Biochemist: This site on an FHA domain-containing protein from an Acidobacteriota bacterium mixes hydrophobic side chains with acidic groups and exposed backbone. How does a nanobody cover the former while satisfying the latter?

The target is: MWLLKVKVGLISDITTTTPVTFRVMTGVMKTIGRAPTADFTLDCTLVSRLHCRLISTNDRLEVEDLDSTNGTFVNGQQVKRKVLTSGDTLLIGQIELTVSEESAS

The starting nanobody, numbered sequentially like the target, is: EVQLVESGGGLVQAGGSLRLSCAASGFTFPIYYSGWYRQAPGKQRVVVASIFSDGTTKYPDSVKGRFTISRDNAKNTVYLQMNSLKPEDTAVYYCAKLTIRGNRVSLHWGQGTQVTVSS

Structural biologist: Its CDR3 loop pairs backbone to backbone with target Thr41 and Asp43, while side chains cover the neighbouring hydrophobic surface. All structures and outcomes here come from computation, not from an assay.

Biochemist: Binder Asn103 contacts target Phe40 and Thr41, and binder Ser106 hydrogen-bonds to target Asp43. How do Asn103Arg and Ser106Pro affect binding strength?

Structural biologist: Predicted strength falls sharply, and no reliable pose emerges. Proline may distort the paired backbone, though either substitution could be responsible.

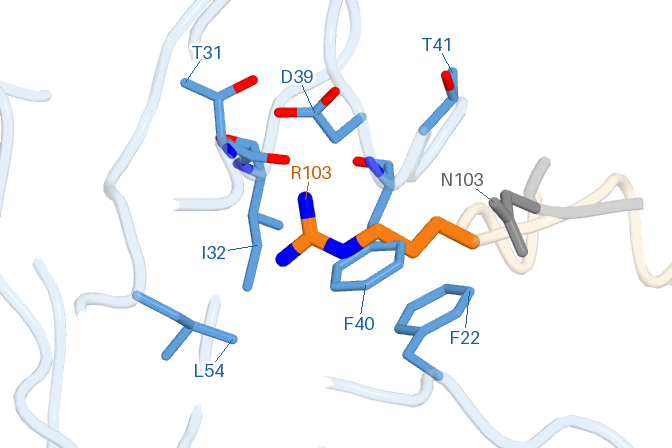
Asn103Arg overlaid on the earlier pose near target Phe40 and Thr41, with the old side chain gray, the new orange and target residues blue. These views use one predicted model apiece and draw its polar contacts as dashes; the text goes by what most predictions agree on, which may be fewer bonds.

Biochemist: Binder Arg104 forms a salt bridge with target Asp43, and binder Val105 nestles among target Val6, Val20, Phe22 and Leu42. Would Arg104Lys with Val105Phe destabilise the complex?

Structural biologist: Yes, severely, in the prediction. The placement becomes uncertain; perhaps phenylalanine overfills valine's space.

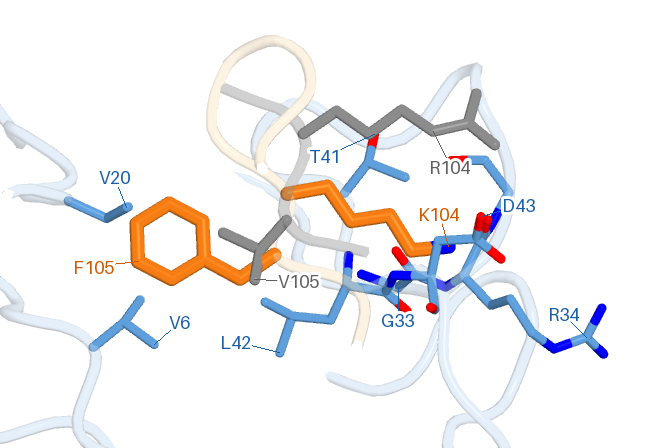
Val105Phe and Arg104Lys overlaid on the earlier pose near target Val6, Val20 and Asp43.

Biochemist: Binder Ile100 touches target Pro19 and Val20, while binder Ser106 and Leu107 bond to target Asp43. What affinity change is expected from Ile100Val, Ser106Arg and Leu107Phe?

Structural biologist: A large decrease, with no dependable pose. Added bulk may crowd the paired strands.

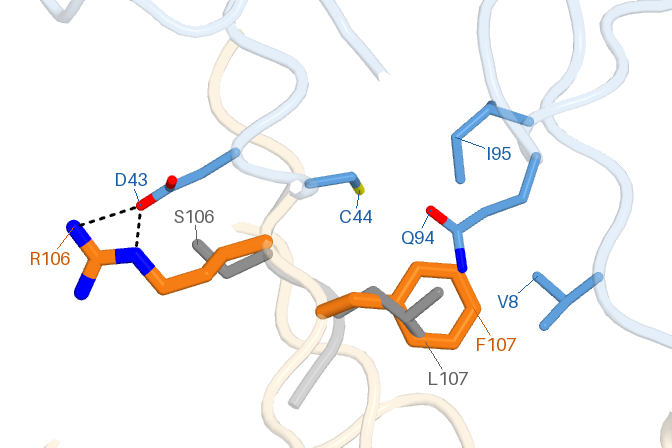
Leu107Phe and Ser106Arg near target Asp43, Gln94 and Ile95.

Biochemist: Binder Lys58 grazes target Thr16. Does Lys58Met hurt binding when Ser106Tyr also replaces the serine bonded to target Asp43?

Structural biologist: Yes, predicted binding suffers greatly. The new contacts are unresolved, but tyrosine may be too large there.

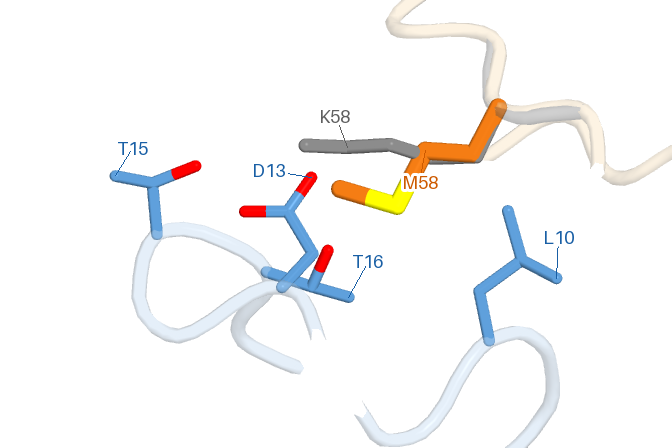
Lys58Met overlaid on the earlier pose near target Thr16.

Biochemist: Binder Phe52 skims target Val8, binder Leu98 rests against it, and binder Leu107 pairs with target Asp43. What is the impact of Phe52Ile, Leu98Tyr and Leu107Tyr?

Structural biologist: Computed binding strength drops steeply, without a convincing pose. The tyrosines may not fit. The starting design remains the running best.

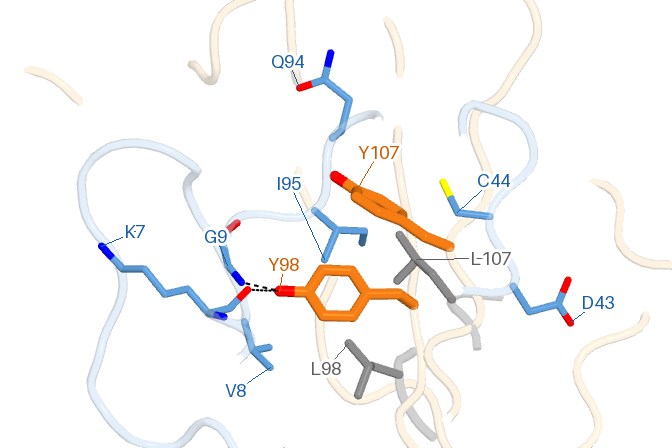
Leu107Tyr and Leu98Tyr near target Val8, Asp43 and Ile95.

Biochemist: Would Phe52Tyr and Ile100Val, altering that light touch on target Val8 and the packing against target Pro19 and Val20, destabilise the complex?

Structural biologist: No, it is predicted to be stabilised, and this becomes the running best. Binder Tyr52 hydrogen-bonds to the backbone of target Val8 and Ile11, while binder Val100 retains target Val20. The added hydroxyl plausibly anchors that loop, though neither substitution is isolated.

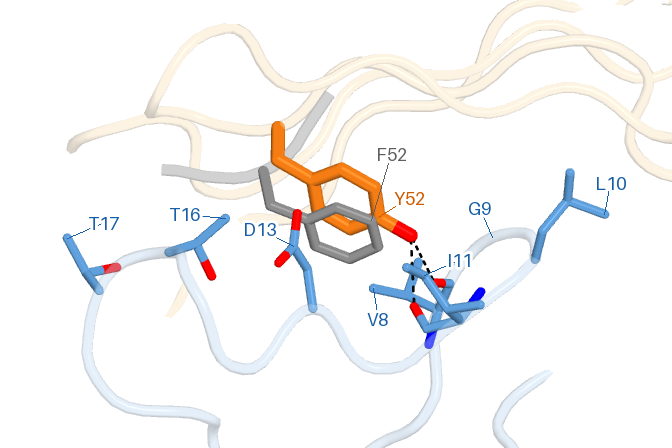
Phe52Tyr near target Val8 and Ile11.

Biochemist: Binder Asp54 has no steady partner, and binder Leu98 touches target Val8. What is the expected affinity change for Asp54Ser with Leu98Gly?

Structural biologist: A decrease. Neither new residue holds a contact, and glycine probably leaves a hydrophobic gap.

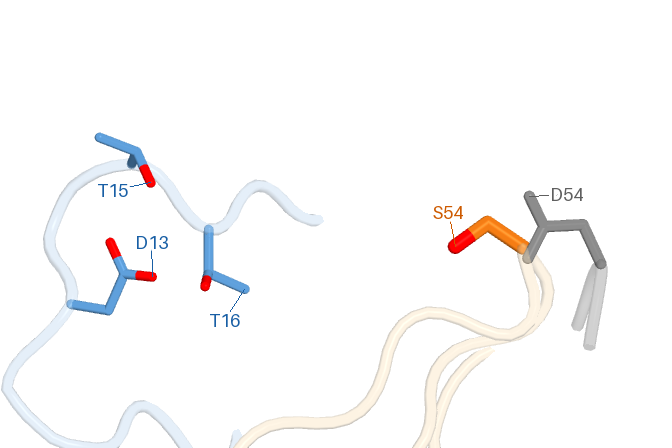
Asp54Ser near target Asp13, Thr15 and Thr16.

Biochemist: Binder Ser50 and Tyr59 both brush target Leu10. Do Ser50Thr and Tyr59Trp hurt binding?

Structural biologist: Yes, modelled binding weakens. The threonine just reaches target Val8, the tryptophan finds no partner, and binder Leu98 loses target Val8. The larger residues may disturb nearby packing.

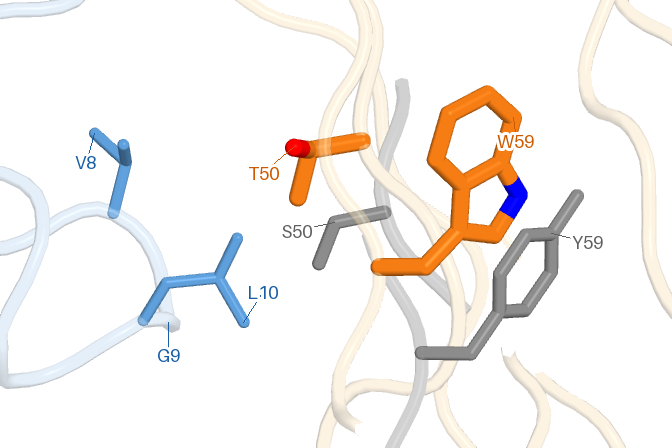
Ser50Thr and Tyr59Trp near target Val8, Gly9 and Leu10.

Biochemist: Binder Tyr33 lies against target Val8 and Gly9, while binder Arg101 has no lasting contact. How do Tyr33His and Arg101Gly affect binding strength?

Structural biologist: Predicted strength increases, and both are carried forward. Histidine keeps target Val8 and glycine stays unengaged, so the contacts don't explain the gain.

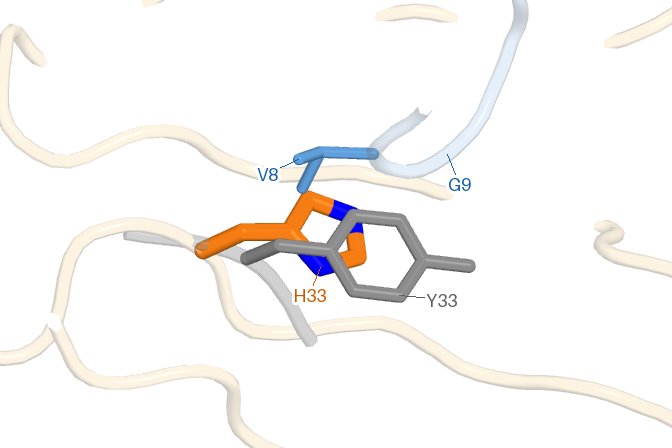
Tyr33His near target Val8 and Gly9.

Biochemist: Binder Ser50 grazes target Gly9 and Leu10, and binder Leu107 now leans on target Gln94 and Ile95. Would Ser50Lys with Leu107Met destabilise the complex?

Structural biologist: Yes, strong destabilisation is predicted, with no trustworthy pose. Lysine's charge may suit that nonpolar loop poorly, or methionine may fit worse than leucine.

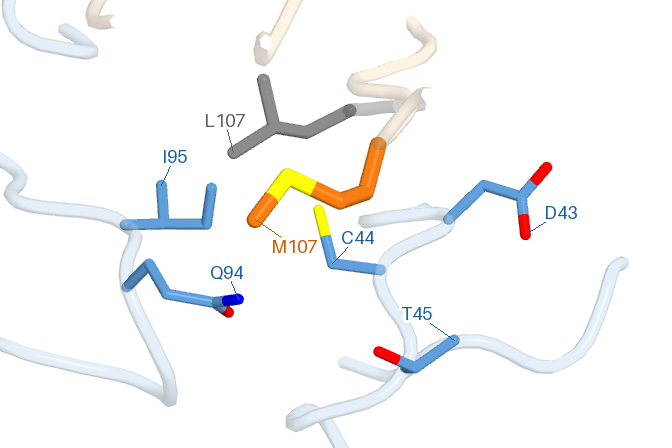
Leu107Met near target Asp43, Gln94 and Ile95.

Biochemist: Binder Tyr32, His33 and Tyr52 all contact target Val8, and the tyrosines hydrogen-bond to target backbone. What is expected of affinity with Tyr32Trp, His33Ile and Tyr52Met?

Structural biologist: A decrease. Tryptophan bonds to the backbone of target Thr17, and the other two meet target Thr16. Methionine cannot replace tyrosine's hydrogen bond, which may contribute.

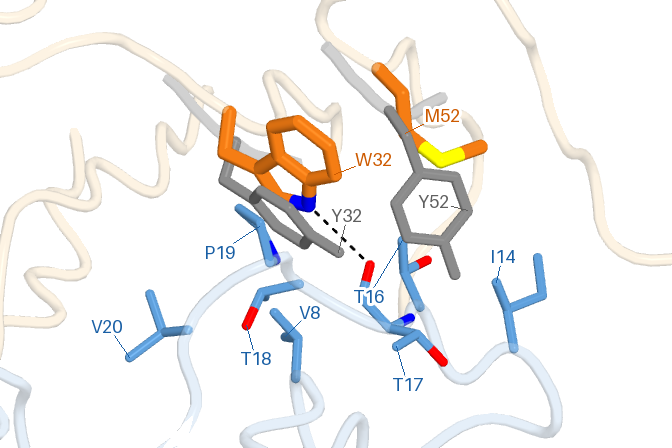
Tyr32Trp and Tyr52Met near target Val8, Thr16 and Thr17.

Biochemist: Does Ser50Gly with Leu107Met hurt, again changing the residues beside target Leu10 and Ile95?

Structural biologist: Yes, computed binding is far weaker. Glycine makes no steady contact. Methionine keeps the backbone bond to target Asp43 but trades target Gln94 and Ile95 for Cys44. Leucine's branched shape may matter, although both methionine variants also replace binder Ser50.

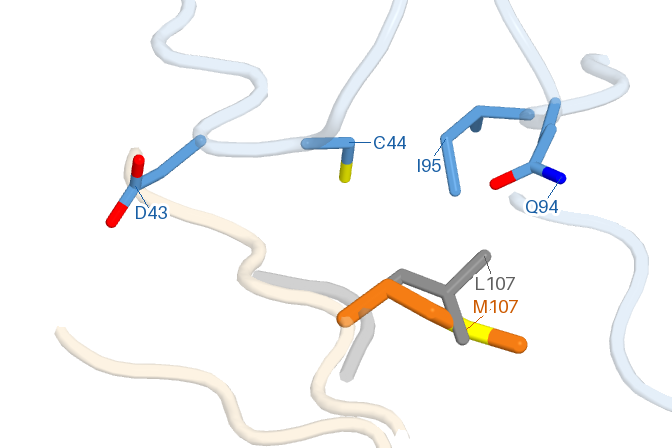
Leu107Met near target Cys44, Gln94 and Ile95.

Biochemist: Binder Tyr59 skims target Leu10, and binder Arg104 pairs its charge with target Asp43. What do Tyr59Phe and Arg104Ser do to binding strength?

Structural biologist: It is predicted to decrease. The pose shifts, phenylalanine sits unengaged, and serine touches only target Thr41. The missing salt bridge is a likely cost.

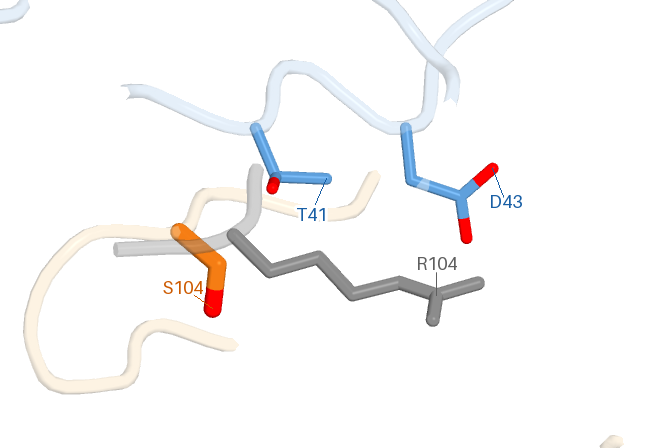
Arg104Ser near target Thr41 and Asp43.

Biochemist: Binder Asp54 now hydrogen-bonds to target Thr17, while binder Thr56 lacks a partner. Would Asp54Tyr and Thr56Gln destabilise the complex?

Structural biologist: Yes, according to the prediction. The new tyrosine only brushes target Thr18, and glutamine finds nothing steady. The binder shifts and its Tyr32 loses contacts, perhaps to accommodate the added bulk.

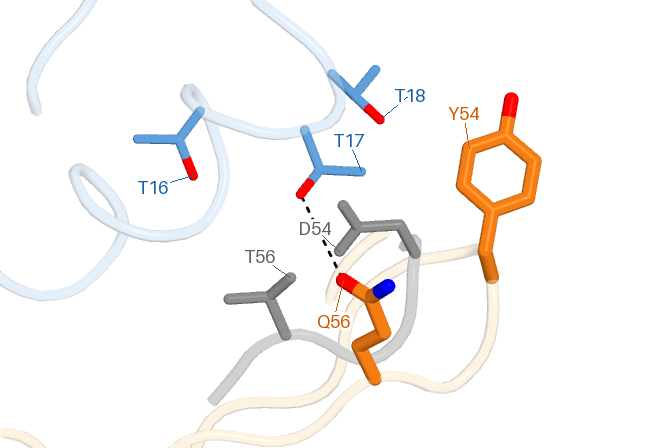
Asp54Tyr and Thr56Gln near target Thr16, Thr17 and Thr18.

Biochemist: Binder Arg104 and Ser106 both engage target Asp43. What affinity change is expected for Arg104Leu with Ser106Gly?

Structural biologist: A large decrease, with no clear placement. Removing both polar side chains probably leaves that carboxylate poorly satisfied.

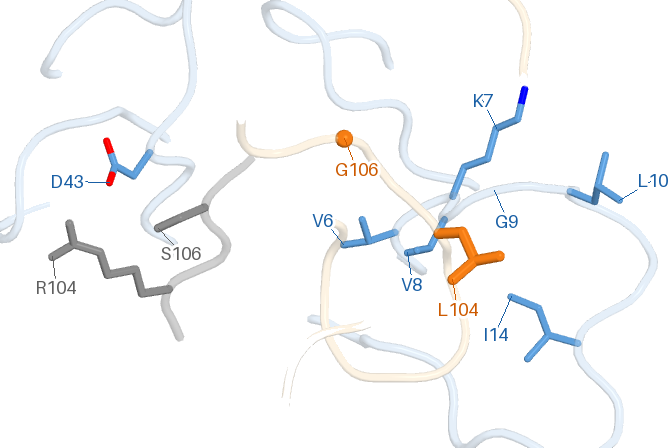
Arg104Leu and Ser106Gly overlaid on the earlier pose, with target Val6, Val8 and Asp43.

Biochemist: Binder Tyr52 bonds to the backbone of target Val8, and binder Asp54 to target Thr17. Do Tyr52Phe and Asp54Ser hurt binding?

Structural biologist: Yes, predicted binding weakens. Both hydrogen bonds disappear, and phenylalanine merely grazes target Ile11. That again suggests a useful role for the tyrosine hydroxyl.

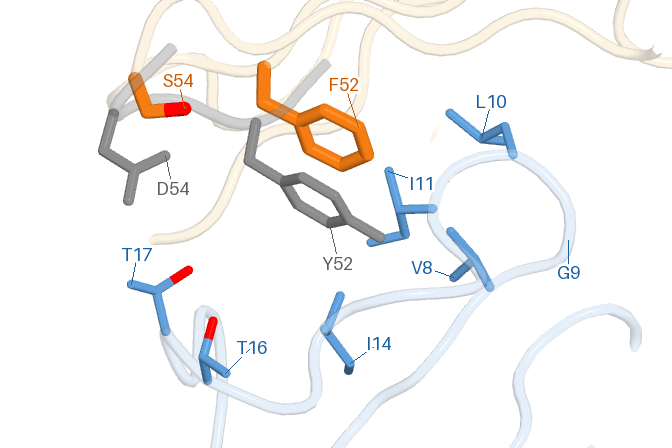
Tyr52Phe and Asp54Ser near target Val8, Ile11 and Thr17.

Biochemist: Binder Asn103 touches target Phe40 and bonds to the backbone of target Asp39; binder Val105 meets target Phe22. What is the impact of Asn103Met and Val105Leu?

Structural biologist: Modelled binding strength decreases. Strand pairing survives, but methionine loses the bond to target Asp39, and leucine meets target Val6 and Val20 in a shifted pose. The lost bond or the extra bulk could be responsible.

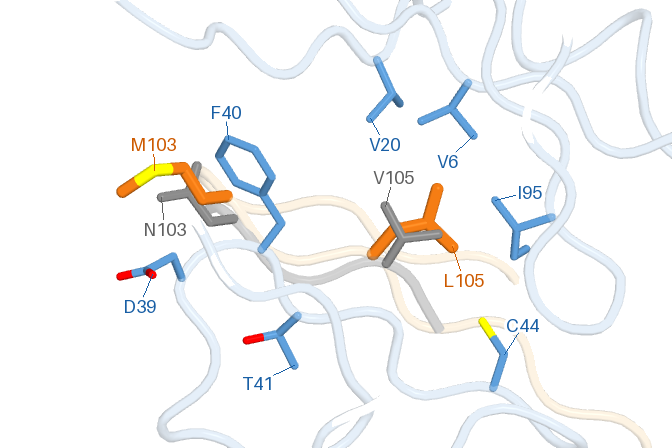
Val105Leu and Asn103Met near target Val6, Val20 and Phe40.

Biochemist: Binder Asp54 and Ser106 bond to target Thr17 and Asp43 respectively, while binder Gly102 has no steady contact. Would Asp54Ser, Gly102Trp and Ser106Gly destabilise the complex?

Structural biologist: No, stabilisation is predicted, making this the running best. Both hydrogen bonds go, and tryptophan finds no steady partner. The binder repositions, bringing its Tyr32, His33 and Gln44 against target Pro19, Thr16 and Ile11 respectively. Glycine's flexibility might permit that, but the contacts don't clearly explain the gain.

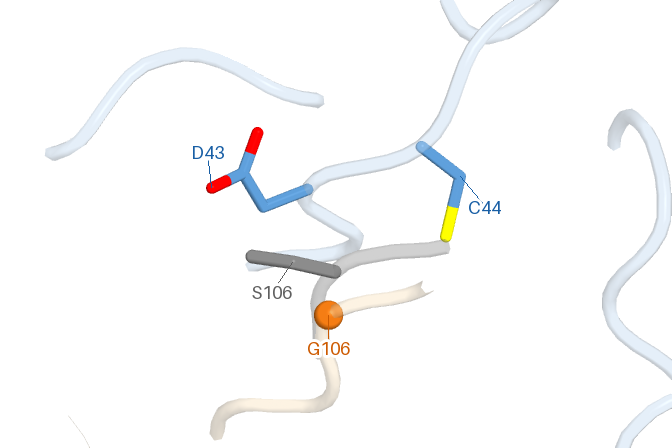
Ser106Gly near target Asp43 and Cys44.

Biochemist: Which design is best overall?

Structural biologist: That variant, carrying Tyr33His, Phe52Tyr, Asp54Ser, Ile100Val, Arg101Gly, Gly102Trp and Ser106Gly. Its predicted binding is far better than the starting design's, with moderate confidence in the interface.

Its sequence is: EVQLVESGGGLVQAGGSLRLSCAASGFTFPIYHSGWYRQAPGKQRVVVASIYSSGTTKYPDSVKGRFTISRDNAKNTVYLQMNSLKPEDTAVYYCAKLTVGWNRVGLHWGQGTQVTVSS

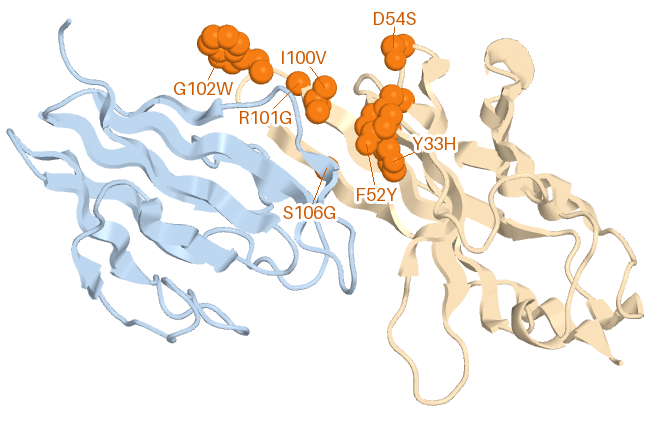
The whole final complex, with the target pale blue, the binder pale orange and side chains that differ from the start as orange spheres.

Biochemist: So what does this target want from a binder?

Structural biologist: The predictions favour CDR3 backbone paired with target Thr41 and Asp43. Along that stretch they favour binder Asn103 against target Phe40, a positive Arg104 for target Asp43, a compact hydrophobic Val105 by target Val6 and Val20, and a branched Leu107 by target Gln94. Aliphatic binder Leu98 and Val100 cover target Val8, Pro19 and Val20, while the rings of binder Tyr32 and His33 meet target Thr18 and Thr16. Tyrosine is favoured at binder position 52, although its bonds to target backbone belong to earlier poses.

They disfavour proline or bulky residues at binder position 106, enlarging Val105, and replacing Ser50, Leu98, Arg104 or Leu107. Every variant combines substitutions, so each of these preferences remains an inference.